# Mutating a helical minibinder against 6-carboxy-5,6,7,8-tetrahydropterin synthase

The surface that the binder covers on bacterial 6-carboxy-5,6,7,8-tetrahydropterin synthase centres on one exposed helix, together with the loops at either end, a neighbouring strand and a loop from earlier in the chain. The binder has 63 residues and lays two helices across this site. All structures and outcomes here are computed predictions, with no experimental check.

Target sequence: MKTSITKICTFAAAHSLPGHQGKCRELHGHTYTLEVTVKGGVHSKGPAAGMVLDFADLERLMRRAVVDRLDHSHLNEVLDVVPTVEAIAGWAFARLTAQGLQVVRVRLWESPTSYAEVTA

Starting binder: GGEHMSRREYRRILRGINAEFDEIEEEMRRRGLSKAAQRAVRRIRRAIKRQLLREYRRSQRQQ

This is the structural model for those sequences.
């Protein structure tokens, strides 16, 4: 049986509005919510039964691969990609997959009502 | 990015995307991750590059 688990982390970051070469630039801060869903086999017996991956371990990987680089940052300066919510979600998916996780979905909220989602 | 993206700026961002994903894909090969995982990451890389190209073209039409 393949089962998925989801962990959610938040972080705060800012990006500059387009249109002005430094003259009237405005920084907009967002609280981002990163949802990561991974799949795997579930242990079927024994004291460890029922786990795909420890949630604390998933959170640690999310922080190391994604969140710590972005949190309290100016996104235009820390990312080599365009800092749209779609591109950040794609980049996060790729970074987490490179850690060996079987990532099913990354959902990145830029507000309480707006998100981008990247699926395998 | 600004409302107008110069060709020089487009090329710089594209180089950044390539550098970032070259590093990611190299790590995946080094770790021996599945071909399916590597294909998924390459798909994402292409999608991000297409988005950049669309933004560049849109900014050129406003001239």

Each trial mutates the reference, meaning the best design so far, and is compared with it. Mutations always refer to the binder, and target residues are identified as such.

## Trial 1: Arg31Glu

The trial of Arg31Glu returns a prediction of greatly reduced binding. Arg31, at the end of the first helix, lies against target Gln99 and hydrogen-bonds to the backbone of target Ala98 and Gln99. With glutamate, the binder cannot be placed reliably. The target helix ends here, and its free carbonyl oxygens probably welcome a positive hydrogen-bond donor and repel a carboxylate. The starting design remains the reference.

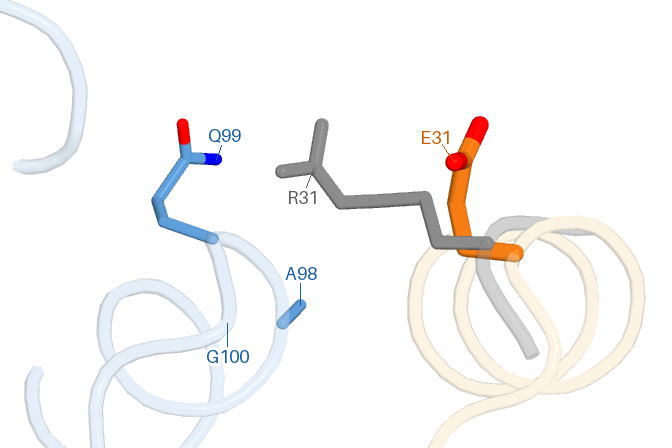
Arg31Glu near target Ala98, Gln99 and Gly100, with the old side chain in gray, the new one in orange and target residues in blue. Throughout, dashed lines are the polar contacts of just the one model drawn; the description keeps to bonds found in a majority of the models.

## Trial 2: Ile13Lys and Gly16Arg

In the presence of Ile13Lys and Gly16Arg, predicted binding is enhanced. Both first-helix positions previously only graze target Asp80. Now both rest against it, and Arg16 forms a salt bridge with it. Binder Glu20 also pairs with target Arg95, while some contacts of binder Ile24 and Gln51 disappear. Positive charge around an exposed aspartate plausibly explains the gain, though neither mutation is tested alone. Both are carried forward.

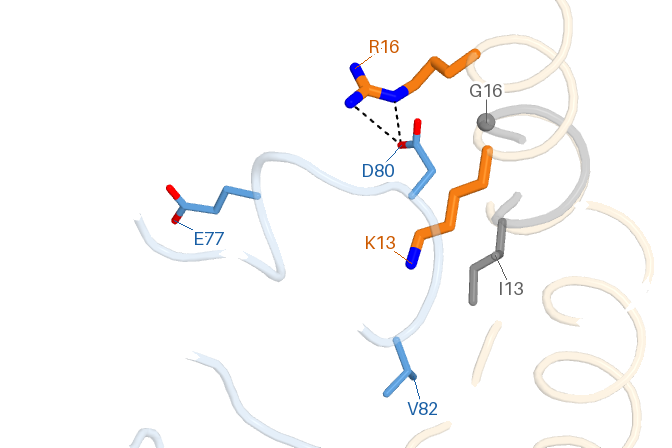
Ile13Lys and Gly16Arg near target Glu77, Asp80 and Val82.

## Trial 3: Glu3Asp

Bearing Glu3Asp, the binder is expected to bind with about the same strength. In the N-terminal loop, Glu3 leans on target Pro18, whereas the shorter aspartate hydrogen-bonds to the backbone of target Gly19. The charge is conserved and one peripheral contact replaces another, apparently an even trade. The mutation is not retained.

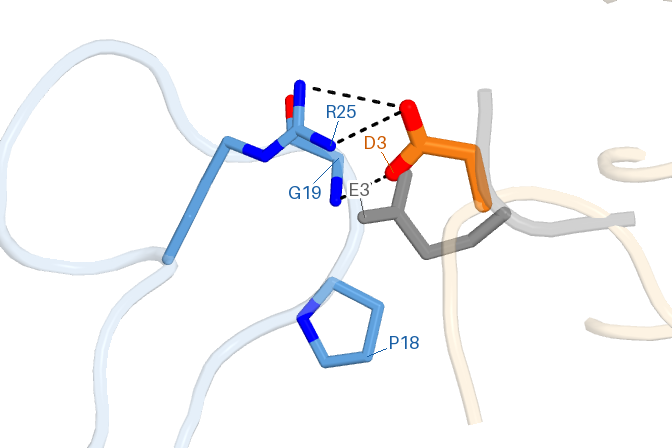
Glu3Asp near target Pro18, Gly19 and Arg25.

## Trial 4: Arg31Gln

Arg31Gln renders the modelled binder less sticky toward the target. Glutamine hydrogen-bonds to the backbone of target Ala98 and Gly100 but gives up arginine's contacts with target Gln99, and binder Leu33 loses touch with target Ala98. Backbone hydrogen bonding alone thus seems insufficient, and arginine's reach and charge probably matter too. Arg31 stays.

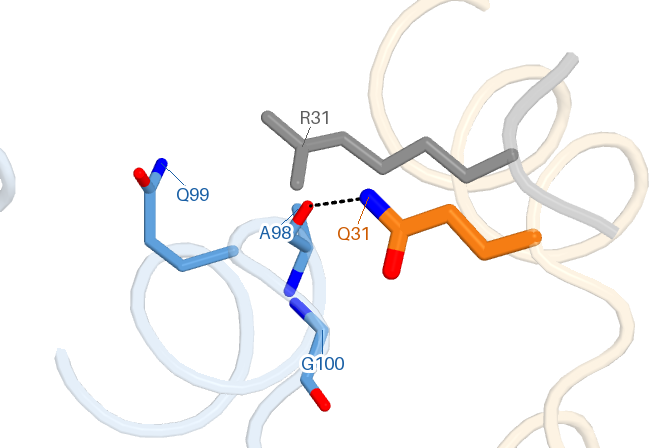
Arg31Gln near target Ala98, Gln99 and Gly100.

## Trial 5: Ile24Tyr

For the Ile24Tyr variant, predicted affinity falls far below that of the reference. Ile24, on the first helix, lightly contacts target Ala94, Arg95 and Ala98, and the variant has no dependable docked position. A large ring tipped with a hydroxyl may be hard to accommodate where the helices approach closely. The mutation is dropped.

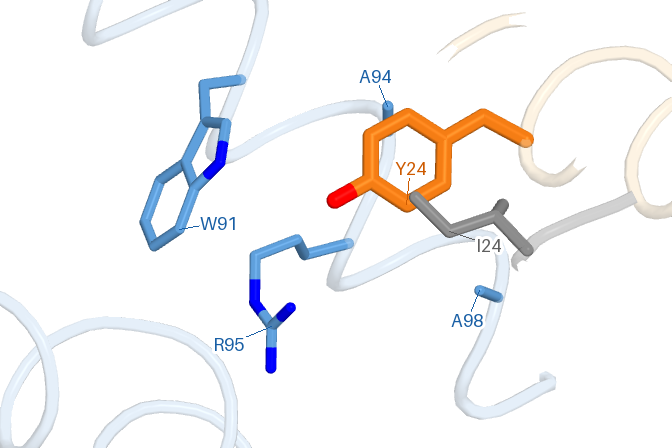
Ile24Tyr near target Trp91, Ala94, Arg95 and Ala98.

## Trial 6: Ile17Arg and Leu52Lys

Testing Ile17Arg with Leu52Lys gives a prediction of sharply reduced binding. Ile17 on the first helix contacts target Asp80, and Leu52 on the second contacts target Val81. After mutation, the binder's placement is uncertain. Replacing both aliphatic groups with charges may strip nonpolar cover from this target loop, although either change could be responsible. Neither is kept.

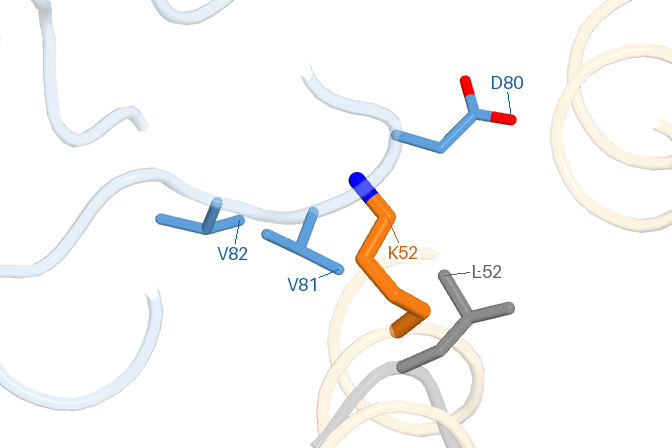
Leu52Lys near target Asp80, Val81 and Val82.

## Trial 7: Arg31Thr

With Arg31Thr present, computed binding is diminished. Threonine sits against target Gly100 but loses arginine's hydrogen bond and packing with target Gln99. Nearby, binder Met28 and Leu33 leave target Ala98 as binder Ile24 moves onto it. Like glutamine, this shorter, neutral residue seems to cap the target helix less well than arginine. The reference is unchanged.

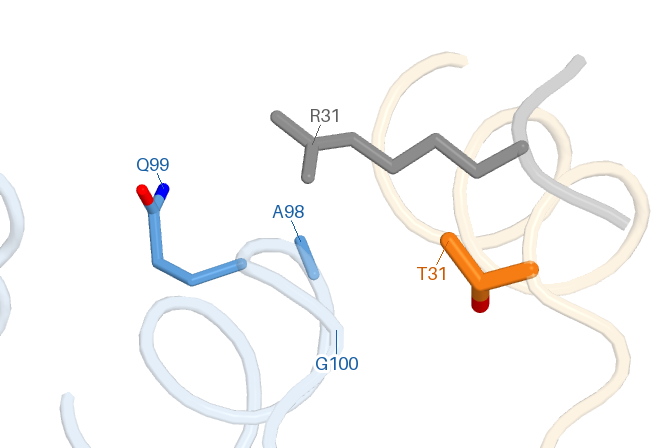
Arg31Thr near target Ala98, Gln99 and Gly100.

## Trial 8: Ala37Ser and Val41Lys

Carrying Ala37Ser and Val41Lys, the binder is predicted to bind far less strongly. On the second helix, Ala37 brushes target Thr97, and Val41 fits against target Ala94 and Thr97. The variant docks differently, with Ser37 making no lasting contact and Lys41 hydrogen-bonding to the backbone of target His72. The cost of burying a lysine may drive this move, but the serine's role is not separated. Both are discarded.

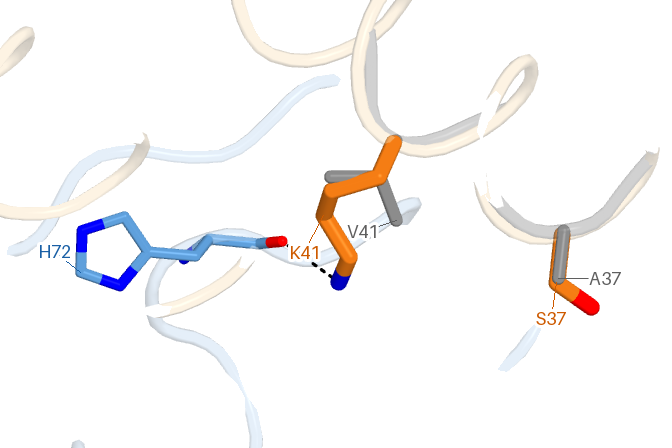
Val41Lys and Ala37Ser with target His72, the old binder laid onto the new pose.

## Trial 9: Leu52Tyr

Leu52Tyr makes the binder less sticky in the prediction. Leucine contacts target Val81, whereas tyrosine finds no consistent partner. The binder shifts, separating its Ile17, Ala40 and Ile48 from target Asp80, Phe93 and Val81, respectively, and gains around binder Ile24 and Arg31 do not compensate. A compact aliphatic residue appears to suit this position better. Leu52 stays.

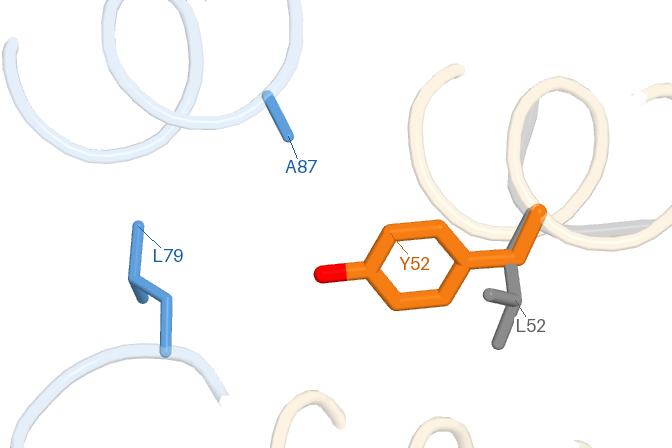
Leu52Tyr with target Leu79 and Ala87, the old binder laid onto the new pose.

## Trial 10: Glu27Gln

The Glu27Gln variant shows increased predicted affinity relative to the reference. Both side chains only skim target Ala98 from the first helix, so direct contacts do not explain the gain. Elsewhere, binder Ile17 meets target Val81 and binder Ile24 meets target Ala94 and Arg95, while other contacts lapse. Removing negative charge near the end of the target helix may help. Gln27 joins the reference.

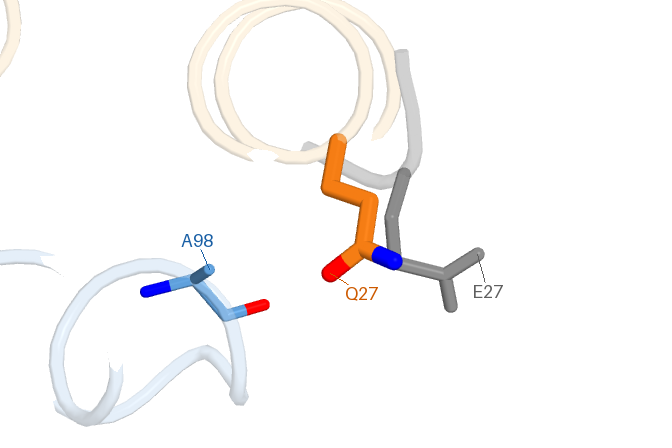
Glu27Gln near target Ala98.

## Trial 11: Glu3Lys, Ile44Leu and Leu52Phe

The trial of Glu3Lys, Ile44Leu and Leu52Phe yields a prediction of much weaker binding. In the reference, Glu3 and Leu52 make only marginal contacts, but Ile44 on the second helix nestles against target Gly90, Phe93 and Val118. No reliable complex emerges for the variant. Leucine's different branching may fit this patch poorly, though an aromatic at binder position 52 is already unfavourable in trial 9. All three are rejected.

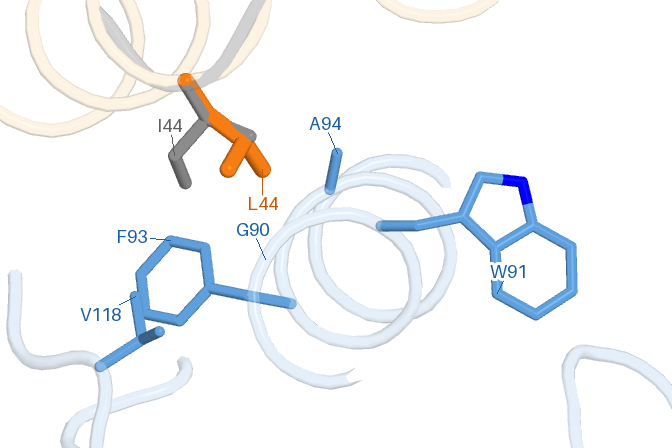
Ile44Leu near target Gly90, Trp91, Phe93, Ala94 and Val118, the variant laid onto the earlier design's pose.

## Trial 12: Gly1Tyr, Gly2Pro and Arg58Asp

In the presence of Gly1Tyr, Gly2Pro and Arg58Asp, modelled binding is diminished. Tyr1 gains only a faint contact with target Gly19, and Pro2 grazes target Pro18 much as glycine does. Late in the second helix, Arg58 lies against target Gly19, a contact the short aspartate cannot sustain. Binder Glu20 also loses a salt bridge to target Arg69. These losses may explain the decline, but no single mutation can be blamed. None is retained.

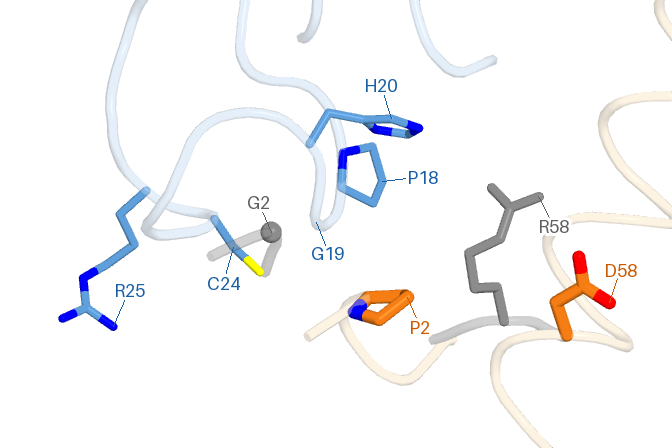
Arg58Asp and Gly2Pro near target Pro18, Gly19, His20, Cys24 and Arg25.

## Trial 13: Gly2Val, Ile24Phe and Arg31Lys

Bearing Gly2Val, Ile24Phe and Arg31Lys, the binder is expected to bind less strongly. Val2 makes firmer contact with target Pro18, and Phe24 covers the same target Ala94, Arg95 and Ala98 as isoleucine. Lys31 stays against target Gln99 and Gly100 but loses the hydrogen bond to the target Ala98 backbone. The result fits the earlier preferences for Ile24 and Arg31 without isolating either. The reference stands.

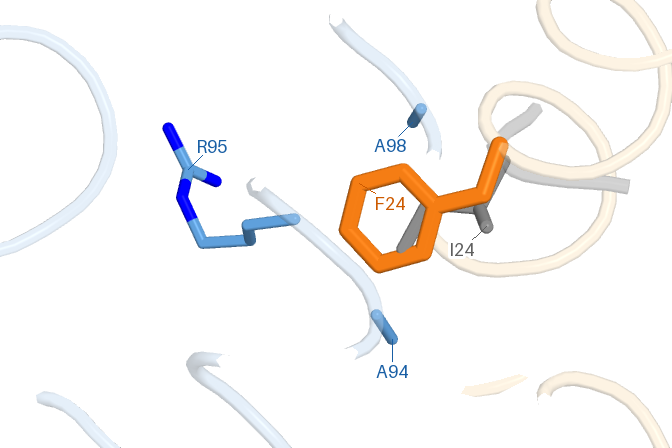
Ile24Phe near target Ala94, Arg95 and Ala98.

## Trial 14: Leu33Gln, Ile48Phe and Gln51Met

Together, Leu33Gln, Ile48Phe and Gln51Met render the modelled binder stickier. In the loop between the helices, Gln33 replaces leucine's packing against target Thr97 with hydrogen bonds to the backbone of target Thr97 and Leu101. On the second helix, Phe48 keeps isoleucine's contacts with target Val81 and Trp91 and extends to target Leu79 and Ala87. Met51 trades glutamine's contact with target Val82 and hydrogen bond to target Thr84 for packing against target Val81 and Ala87.

Binder Ala40 and Val41 also settle against target Phe93, while some first-helix contacts are lost. Fuller coverage of a hydrophobic patch and polar pairing with exposed backbone both plausibly contribute, in unknown shares. All three mutations enter the reference.

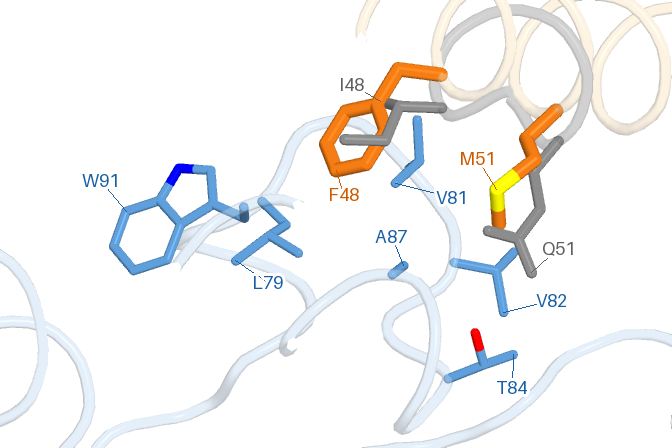
Ile48Phe and Gln51Met near target Leu79, Val81, Val82, Thr84, Ala87 and Trp91.

## Trial 15: Arg16Gly, Gln33Ala and Glu55Ala

For the variant with Arg16Gly, Gln33Ala and Glu55Ala, predicted affinity is below that of the reference. Gly16 loses the salt bridge to target Asp80, Ala33 cannot bond to the backbone of target Thr97 and Leu101, and Ala55 on the second helix retains only a trace of glutamate's contact with target Val82. Each truncation removes an interaction, so the cost may be shared. None is adopted.

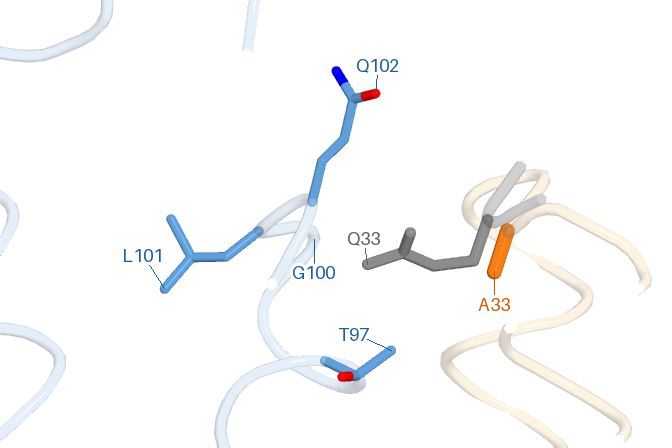
Gln33Ala near target Thr97, Gly100, Leu101 and Gln102.

## Trial 16: Arg45His

Testing Arg45His gives a prediction of essentially unchanged binding. Neither side chain at this second-helix position engages the target consistently, which probably explains the tolerance. Binder Ile24 regains contact with target Arg95, to no evident benefit. The reference keeps Arg45.

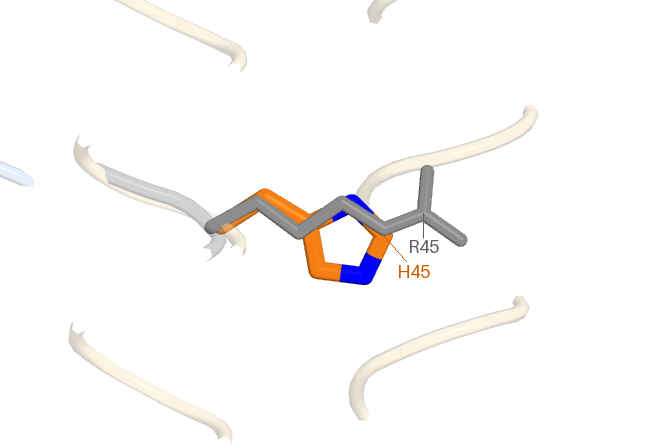
Arg45His, with no target residue close enough to be drawn.

## Trial 17: Glu20Ile and Gln27Leu

With Glu20Ile and Gln27Leu present, computed binding is greatly diminished. Glu20, on the first helix, hydrogen-bonds to target Trp91 and forms a salt bridge with target Arg95. Isoleucine can do neither and only brushes target Asp80. Leu27 rests against target Ala98, as glutamine does in the reference. Losing the carboxylate is the likelier cause, although it is not tested alone. Both mutations are dropped.

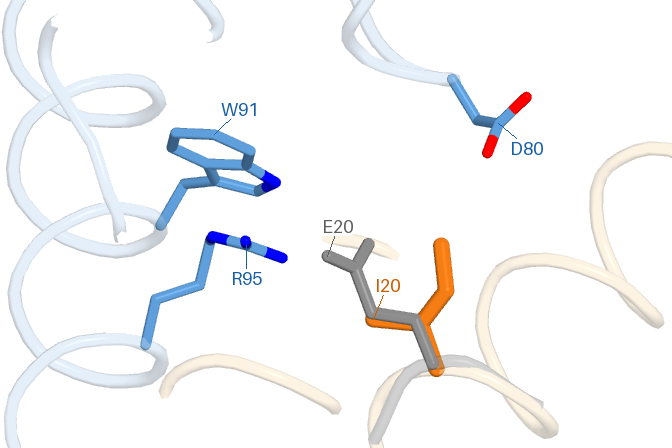
Glu20Ile near target Asp80, Trp91 and Arg95.

## Trial 18: Lys13Arg and Gln33Arg

Carrying Lys13Arg and Gln33Arg, the binder is predicted to bind less strongly. Arg13 preserves lysine's charge and its contact with target Asp80. Arg33 lies against target Gly100 and bonds to its backbone, giving up glutamine's bonds to target Thr97 and Leu101. Glutamine's amide, which both donates and accepts hydrogen bonds, may match this backbone better, but a cost from Arg13 is not excluded. Neither is kept.

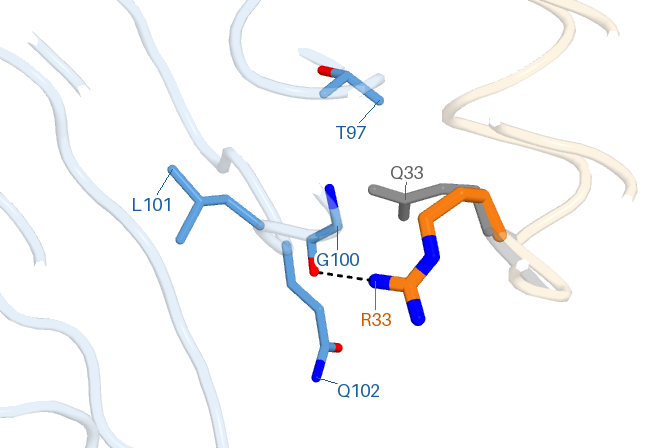
Gln33Arg near target Thr97, Gly100, Leu101 and Gln102.

## Trial 19: Phe21Glu, Val41Trp and Arg58Tyr

Phe21Glu, Val41Trp and Arg58Tyr make the binder far less sticky in the prediction. In the reference, Phe21 on the first helix covers target Ala94, Val41 contacts target Phe93 and Ala94, and Arg58 reaches target Gly19. The variant has no trustworthy bound arrangement. Charge at binder position 21 and bulk at 41 could each disrupt the nonpolar centre, and the effect of Tyr58 is unresolved. The mutations are rejected.

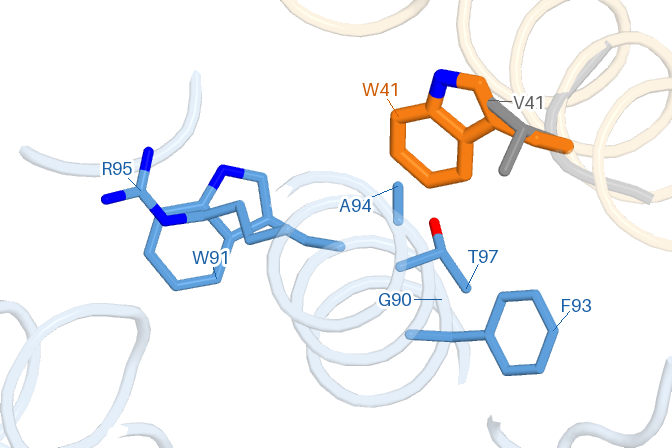
Val41Trp near target Gly90, Trp91, Phe93, Ala94, Arg95 and Thr97, the variant laid onto the earlier design's pose.

## The resulting design

The best design overall comes from trial 14 and carries Ile13Lys, Gly16Arg, Glu27Gln, Leu33Gln, Ile48Phe and Gln51Met. Its predicted binding is far better than that of the starting design, and its interface is modelled with confidence.

Final binder: GGEHMSRREYRRKLRRINAEFDEIEEQMRRRGQSKAAQRAVRRIRRAFKRMLLREYRRSQRQQ

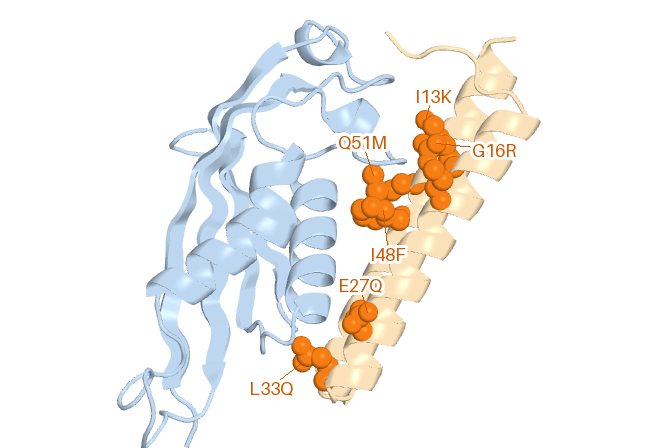
The whole final complex, with the target in pale blue, the binder in pale orange and side chains that differ from the start as orange spheres.

## What the target wants from a binder

The predictions favour a closely fitted nonpolar centre. Binder Phe21, Ile24, Val41 and Ile44 cover the target helix around Gly90, Phe93, Ala94 and Ala98. Larger hydrophobic residues find room beside target Val81 and Ala87, where binder Phe48 and Met51 sit.

Around this centre, the predictions favour matched polar groups: positive binder residues at 13 and 16 near target Asp80, and binder Glu20 facing target Trp91 and Arg95. At the end of the target helix, they favour binder Arg31 and Gln33 for bonding to the backbone, with neutral Gln27 nearby.

Single mutations argue against glutamate, glutamine or threonine at binder position 31 and tyrosine at 24 or 52. Combined mutations suggest, less firmly, avoiding charge at binder positions 17, 21, 41 and 52, bulk at 41, and loss of the carboxylate at 20. Binder positions 3 and 45 tolerate Glu3Asp and Arg45His, with no predicted gain.